Researcher: A leucine sits on a loop of this target, a conjugal transfer protein from Fastidiosibacteraceae, with a helical minibinder lying against it.

The target sequence is MKVKYEETTEYKLWQYIQNASSDVILREDFILLDSDRQVTRALNALIKKGKIAKLGYGIYVRLSYSELTGKSYLPNGFVAVAREALTRLGIRWDISEAEKSYNAGESQQVPANPATKILDRFRRTISYRGMELRFE

The starting binder is NEEEKEQILAILKRLAEGYEEMFEEYGNRYFIAKHMETPAGKAAAEALKQELQQGRKIYQQLVLLKRRLEQ

Backbone model:
């Protein structure tokens, strides 16, 4: 009996991702779905289709598709999804010193691309289309 | 006519690219501002929220116009 597309690992991953309440997708969310190899192939297929992007080892983001441009884009901003990924991984973090200075009235410059203060051990790179989450 | 239609579609695409860039940039800035505790930070977050809401409304109108041109 041949495998229907609706029974593939790729389809099942995409159904989960479409119904997720967050744009942050972690590889560990799929540990019981299929073998590591099949999950990797499915994730790579979704990346190739522009439905998700890889931010770092085991970290992905759901993209929005534009019928106007024919391209996918990040709907809510990179720092937001990157910090949410840290939270979901159990990594404690805090706003940058630049953000704290602005919040305290000690600076009049709104931070454009603030670093993130890491409070736990975390060695992975998180990046998207030339942007990289900076740590302080 | 067909030439005017293609010119309008090209303009819609350029506008959409601009709004998509704004969504990413302003989304970042909104996230930063929304957890600030000062009145100035809260005002900045509200202004960014309003800009994003307005931009998404306009973006949806571009989608609808594209679909109408392709009927």
């Amino acid at each position: 009996m041949k495998v229907k597309y609706e029974e593939t690992t790729e389809y099942k991953l995409w159904q989960y991702i479409q119904n997720a309440s967050s744009d942050v997708i972690l590889r560990e969310d799929f540990i019981l779905l299929d073998s590591d190899r099949q999950v990797t192939r499915a994730l790579n297929a979704l990346i190739k289709k522009g439905k998700i992007a890889k931010l770092g080892y085991g970290i992905y983001v759901r993209l929005s598709y534009s019928e106007l441009t024919g391209k996918s884009y990040l709907p809510n901003g990179f720092v937001a999804v990157a910090r949410e990924a840290l939270t979901r991984l159990g990594i404690r973090w805090d706003i940058s010193e630049a953000e704290k200075s602005y919040n305290a009235g000690e600076s009049q410059q709104v931070p454009a691309n603030p670093a993130t203060k890491i409070l736990d051990r975390f060695r992975r790179t998180i990046s998207y289309r030339g942007m990289e989450l900076r740590f302080e | 006519n067909e030439e005017e239609k293609e010119q309008i579609l090209a303009i819609l695409k350029r506008l959409a690219e601009g709004y998509e860039e704004m969504f990413e940039e302003y989304g970042n800035r909104y996230f930063i501002a929304k957890h600030m505790e000062t009145p100035a930070g809260k005002a900045a977050a509200e202004a960014l929220k309003q800009e994003l809401q307005q931009g998404r409304k306009i973006y949806q109108q571009l989608v609808l116009l594209k679909r109408r041109l392709e009927q």

Modeller: That is the target's Leu68. Every structure and binding outcome here is computed, and none is measured.

Researcher: Assuming the binder's Gly27→His variant were built, would it beat the starting design?

Modeller: Probably not; it is predicted to fall short. Gly27, in the first helix, just grazes the target's Asn76 and Gly77. Histidine may be too bulky there, though the variant has no reliable pose to show it.

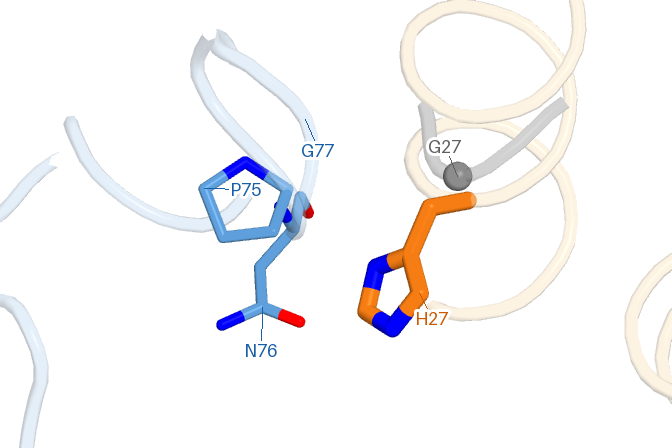
Gly27→His near the target's Asn76 and Gly77, with the old side chain gray, the new one orange and target residues blue. Each close-up shows one of several predicted models, with close polar atoms joined by dashes; the text follows the consensus of the predictions, so the two can differ.

Researcher: Could Leu12→Glu, Ile32→Ser and Leu62→Glu together give a tighter hold?

Modeller: No, a looser hold is predicted, with an uncertain pose. Both leucines lie by the target's Leu68, Leu12 only marginally, and Ile32 rests on its Pro114. Polar replacements plausibly suit these greasy partners poorly, but none can be singled out.

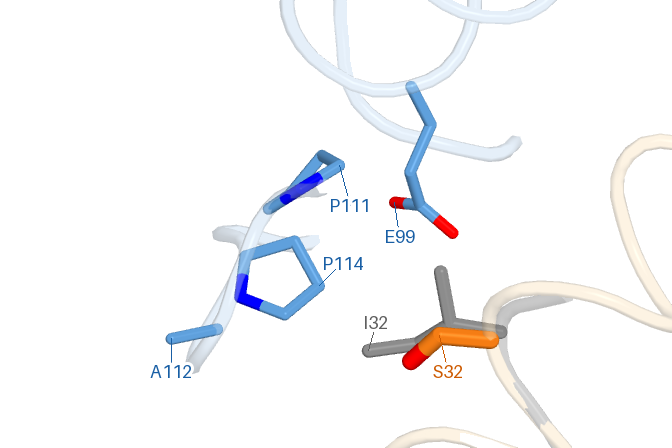
Ile32→Ser, overlaid on the earlier pose, near the target's Pro111 and Pro114.

Researcher: How does binding shift, if at all, with Asn28→Met?

Modeller: It shifts downward in the prediction. Asn28, in the first helix, hydrogen-bonds to the target's backbone at Phe78 and Val79. Methionine cannot replace those bonds, a likely cause, although its placement is unresolved.

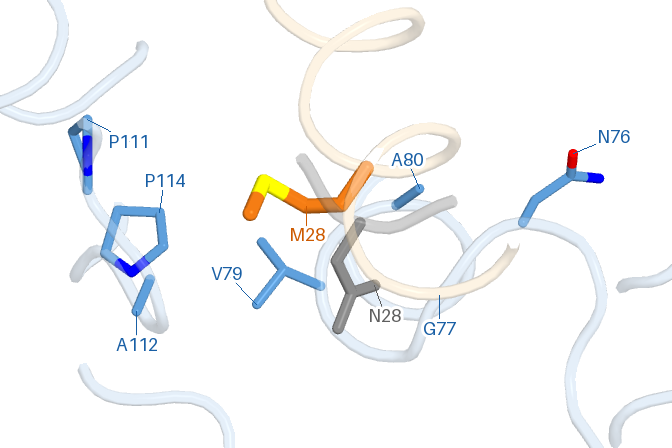
Asn28→Met beside the target's Gly77 and Val79.

Researcher: Is Phe31→Met expected to keep, gain or lose binding?

Modeller: Likely to keep it. Phe31 lies against Val79, Ala80 and Arg83 on a target helix. Methionine might supply similar nonpolar bulk, but its pose is unreliable. The starting design remains the current lead.

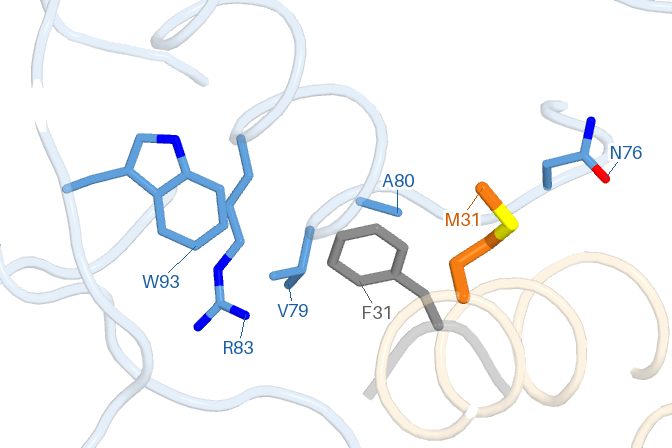
Phe31→Met by the target's Val79, Ala80 and Arg83.

Researcher: Would one anticipate Ile32→Met to bind less well than the current lead?

Modeller: Yes, weaker binding is anticipated, without a dependable pose. Methionine is still hydrophobic, so isoleucine's branched shape may matter against the target's Pro114.

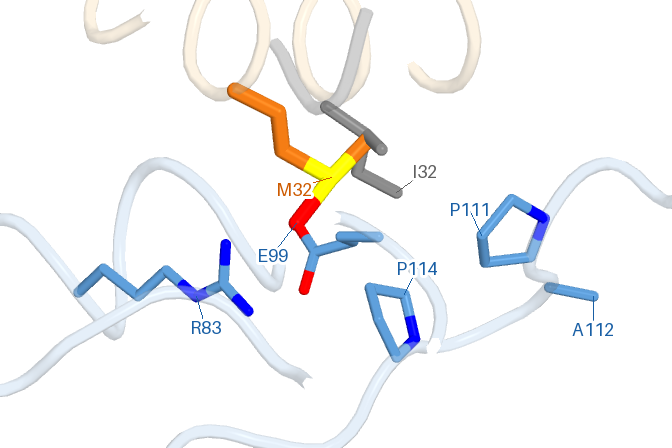
Ile32→Met near the target's Ala112 and Pro114.

Researcher: If Arg67→Tyr were built, would it beat the current lead?

Modeller: Probably not; they are predicted to be even. In the binder's second helix, a salt bridge to the target's Glu67 becomes a hydrogen bond, and binder Val63 and Lys66 lose their packing and salt bridge, respectively, with that glutamate. Charge pairing here seems dispensable, so the lead stands.

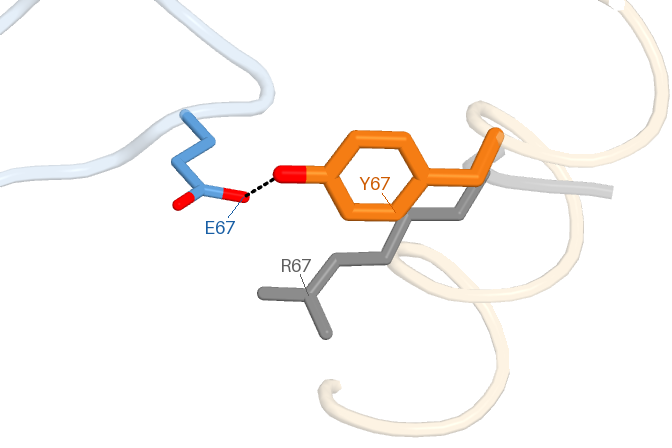
Arg67→Tyr opposite the target's Glu67.

Researcher: Could Phe31→Tyr tighten the hold?

Modeller: Yes, a tighter hold is predicted, and this becomes the current lead. The ring still meets the target's Val79, Ala80 and Arg83. A hydroxyl may suit the polar surroundings of that arginine, but no new contact explains the gain.

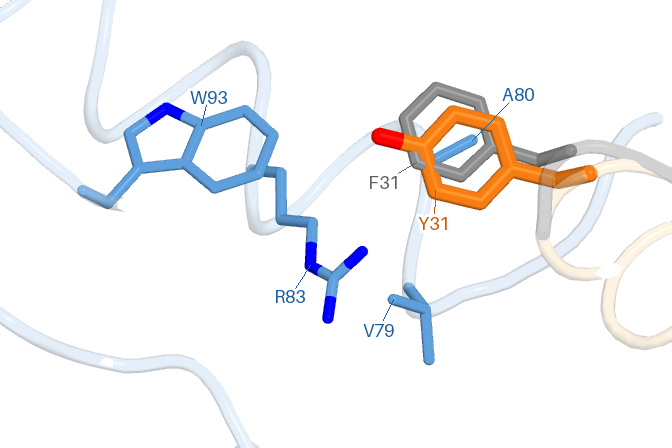
Phe31→Tyr against the target's Val79, Ala80 and Arg83.

Researcher: Which way does binding move with Ala16→Glu?

Modeller: Sharply downward, by prediction, with no trustworthy pose. Ala16's small methyl group, on the first helix, sits against the target's Leu68. Glutamate probably crowds that spot and puts charge against a nonpolar surface.

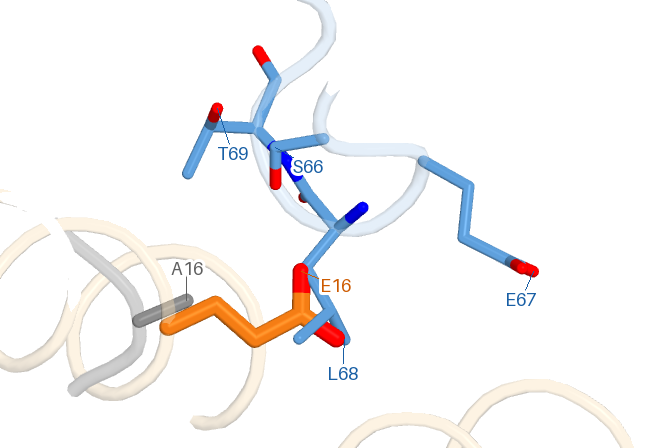
Ala16→Glu, overlaid on the earlier pose, near the target's Leu68 and Thr69.

Researcher: Should Lys66→Asn keep, gain or lose binding?

Modeller: It is expected to keep it, leaving the lead unchanged. Asparagine still touches the target's Leu68 but gives up lysine's packing and salt bridge with Glu67, while binder Leu62 slips off Leu68. Again, that charge pair appears to matter little.

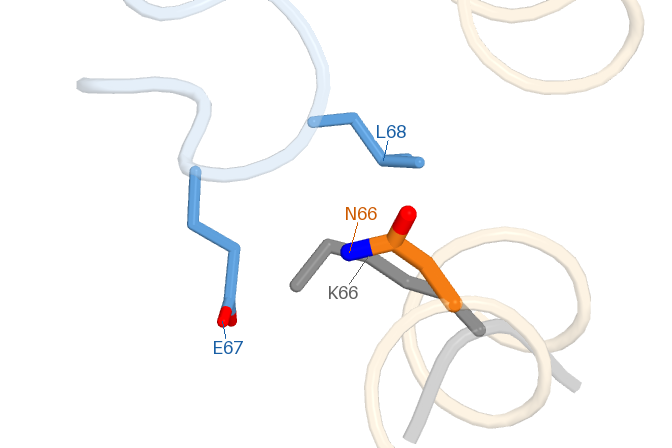
Lys66→Asn beside the target's Glu67 and Leu68.

Researcher: Would one anticipate weaker binding from Ala16→Val, Glu20→Asp and Arg67→Tyr together?

Modeller: Yes, far weaker binding is anticipated, and the pose is uncertain. Tyr67 was tolerated alone, which points toward the other substitutions. Valine could crowd the target's Leu68, or aspartate could disturb Glu20's hydrogen bonds to the target's Ser66 and Thr69. This variant cannot separate them.

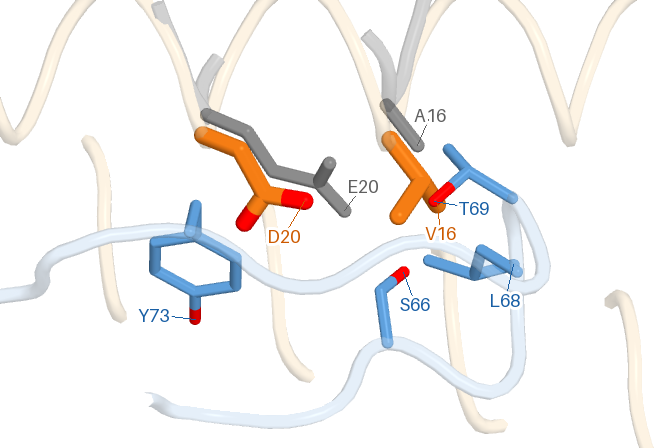
Glu20→Asp and Ala16→Val, overlaid on the earlier pose, by the target's Ser66, Leu68 and Thr69.

Researcher: Assuming Ala16→Gly, His35→Gln and Met36→Leu were combined, would they beat the current lead?

Modeller: Most likely yes, so all three carry forward. Gly16 only skims the target's Leu68 and Thr69. Gln35 lightly brushes its Arg83, Ile95 and Asn103, where histidine brushed just Asn103. Leu36, in the binder's loop, keeps methionine's contact with target Tyr102 but drops Asn103.

Binder Ile32 also reaches target Pro111, and Lys66 trades its salt bridge for a bond to target Glu67's backbone. Glycine may let the helix settle closer, but no substitution earns individual credit.

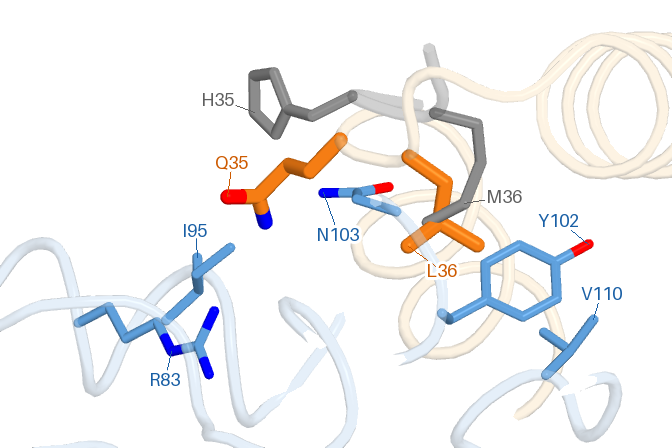
Met36→Leu and His35→Gln near the target's Ile95, Tyr102 and Asn103.

Researcher: Could Glu37→Gln strengthen the grip?

Modeller: No, the predicted hold stays similar, and the lead stays too. Either loop residue leans on the target's Asn103 and hydrogen-bonds to it through the binder's backbone, which needs no side-chain charge.

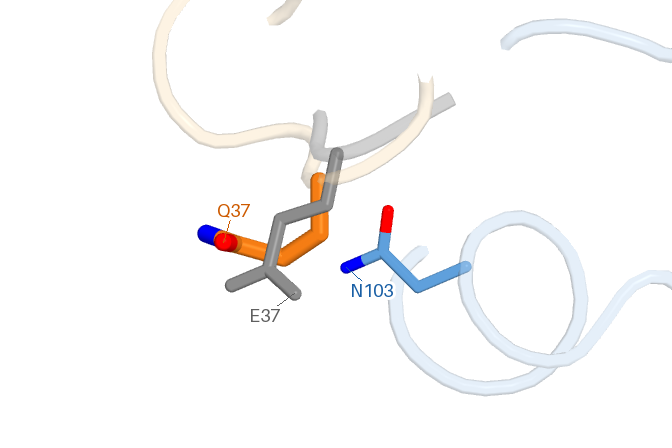
Glu37→Gln beside the target's Asn103.

Researcher: How does binding respond to Glu37→Thr with Gly41→Ala?

Modeller: The prediction shifts upward, making this the current lead. Thr37 keeps the backbone bond to the target's Asn103 and adds one from its hydroxyl, while binder Gln35's backbone also bonds there. Ala41, like glycine, hardly reaches target Tyr102, but may steady the second helix. Either substitution could help, despite binder Ile32 leaving target Val79 and Pro111, and Thr38 leaving Asn103.

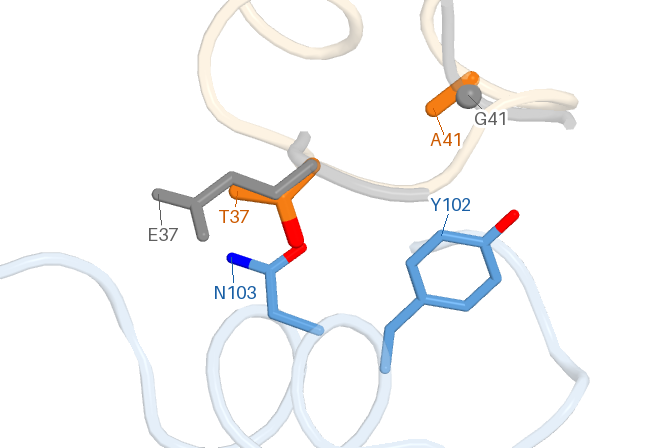
Glu37→Thr and Gly41→Ala near the target's Tyr102 and Asn103.

Researcher: Are Glu24→Leu, Gln35→Arg and Leu62→Glu together expected to keep, gain or lose binding?

Modeller: Likely to lose a great deal, with no clear pose. Leucine cannot make Glu24's hydrogen bonds to the target's Leu74 backbone and Tyr128. Arg35 brings positive charge near target Arg83, and Glu62 replaces a nonpolar partner of Leu68. Any of these could contribute.

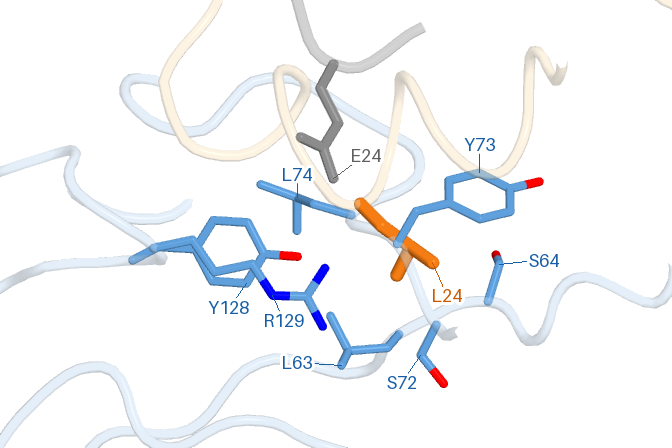
Glu24→Leu, overlaid on the earlier pose, by the target's Leu74, Tyr128 and Arg129.

Researcher: Would one anticipate Glu20→Asp alone to bind less well than the current lead?

Modeller: No, one would anticipate far better binding, and it takes the lead. Aspartate keeps the hydrogen bonds to the target's Ser66 and Thr69 and the contact with Tyr73.

Around it, binder Glu24 settles against target Tyr128, Arg56 switches its bond from Pro75's backbone to Tyr73, and Tyr59 replaces Lys66 in bonding to Glu67's backbone. Binder Lys13 leaves Thr69. The shorter side chain may draw the chains closer. That casts suspicion on Val16 in the earlier combination, although the background differed.

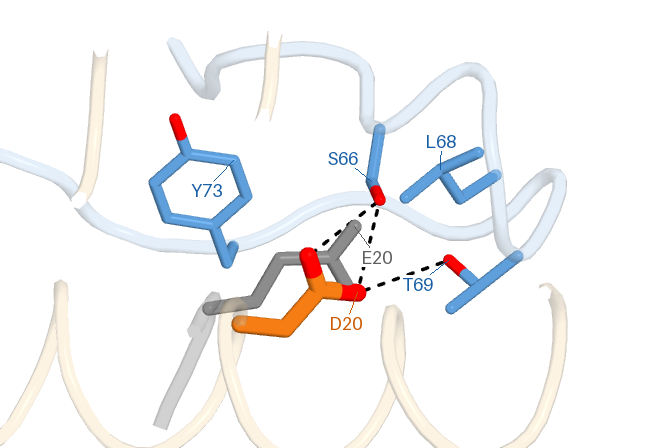
Glu20→Asp among the target's Ser66, Thr69 and Tyr73.

Researcher: If Phe23→His, Asn28→Met and Lys66→Leu were built together, would they beat the current lead?

Modeller: Probably not; predicted binding falls short. His23 keeps phenylalanine's contact with the target's Tyr73 and adds a hydrogen bond, and Leu66 touches Glu67 as well as Leu68. Met28 reaches target Asn113 but forfeits the bonds to the Phe78 and Val79 backbone, while binder Glu24 stops resting on Tyr128. Met28 is the likeliest cause, having also fared worse alone.

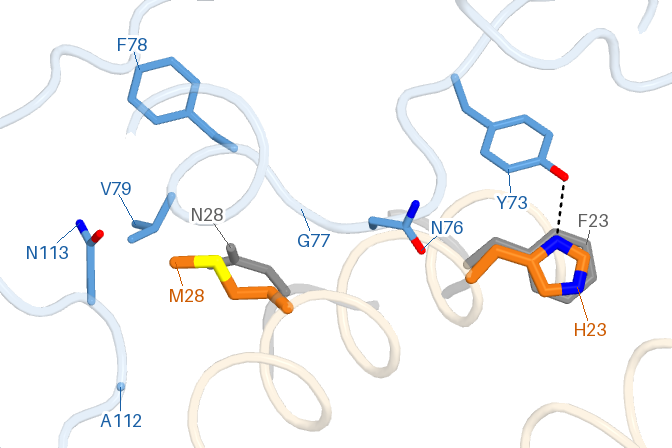
Asn28→Met and Phe23→His near the target's Tyr73, Phe78 and Val79.

Researcher: Could Asp20→Gly with Gln35→His give a tighter hold?

Modeller: No, a looser one is expected. Gly20 loses the bonds to the target's Ser66 and Thr69 and scarcely meets Tyr73, while His35 retains only a faint contact with Asn103. Binder Arg56 and Tyr59 lose bonds to target Tyr73 and Leu68's backbone, though Ala41 now rests on Tyr102. Removing aspartate plausibly dominates, but it is not isolated.

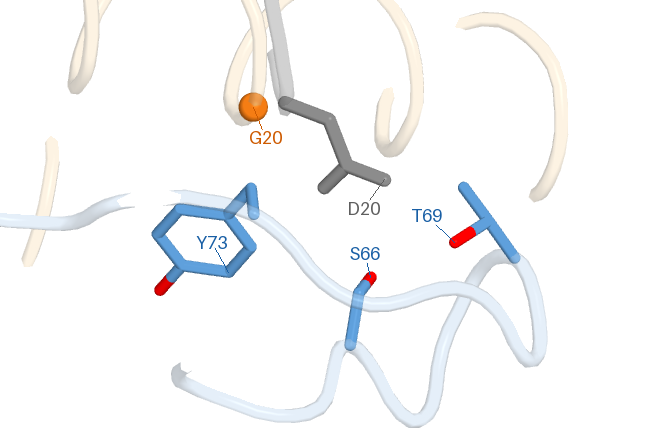
Asp20→Gly by the target's Ser66, Thr69 and Tyr73.

Researcher: Which design comes out best?

Modeller: The one carrying Ala16→Gly, Glu20→Asp, Phe31→Tyr, His35→Gln, Met36→Leu, Glu37→Thr and Gly41→Ala. It is predicted to bind far better than the start, with a confidently modelled interface.

Its sequence is NEEEKEQILAILKRLGEGYDEMFEEYGNRYYIAKQLTTPAAKAAAEALKQELQQGRKIYQQLVLLKRRLEQ

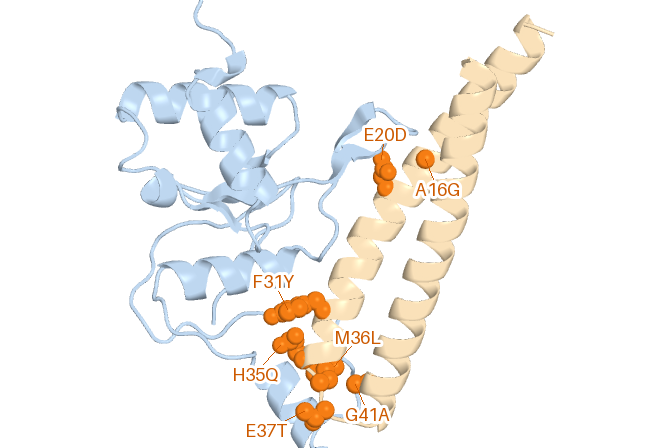
The final complex, target pale blue and binder pale orange, with side chains that differ from the start as orange spheres.

Researcher: What does this target want from a binder?

Modeller: The predictions favor a close fit around the target's Leu68, with a tiny binder residue at 16 and Tyr59, Leu62 and Val63 covering the leucine. They favor precise polar contacts along the first helix: Asp20 for the target's Ser66 and Thr69, Asn28 for the Phe78 and Val79 backbone, and probably Glu24 for Leu74, Tyr128 and Arg129.

Further along, they favor binder Tyr31 against the target helix, Ile32 on Pro114 and, with support only from combinations, Leu36 and Thr37 against Tyr102 and Asn103. Salt bridges to the target's Glu67 look individually optional. The predictions disfavor bulk at binder positions 16 and 27, methionine at 28 or 32, and combinations that strip hydrogen-bonding groups from 20 or 24.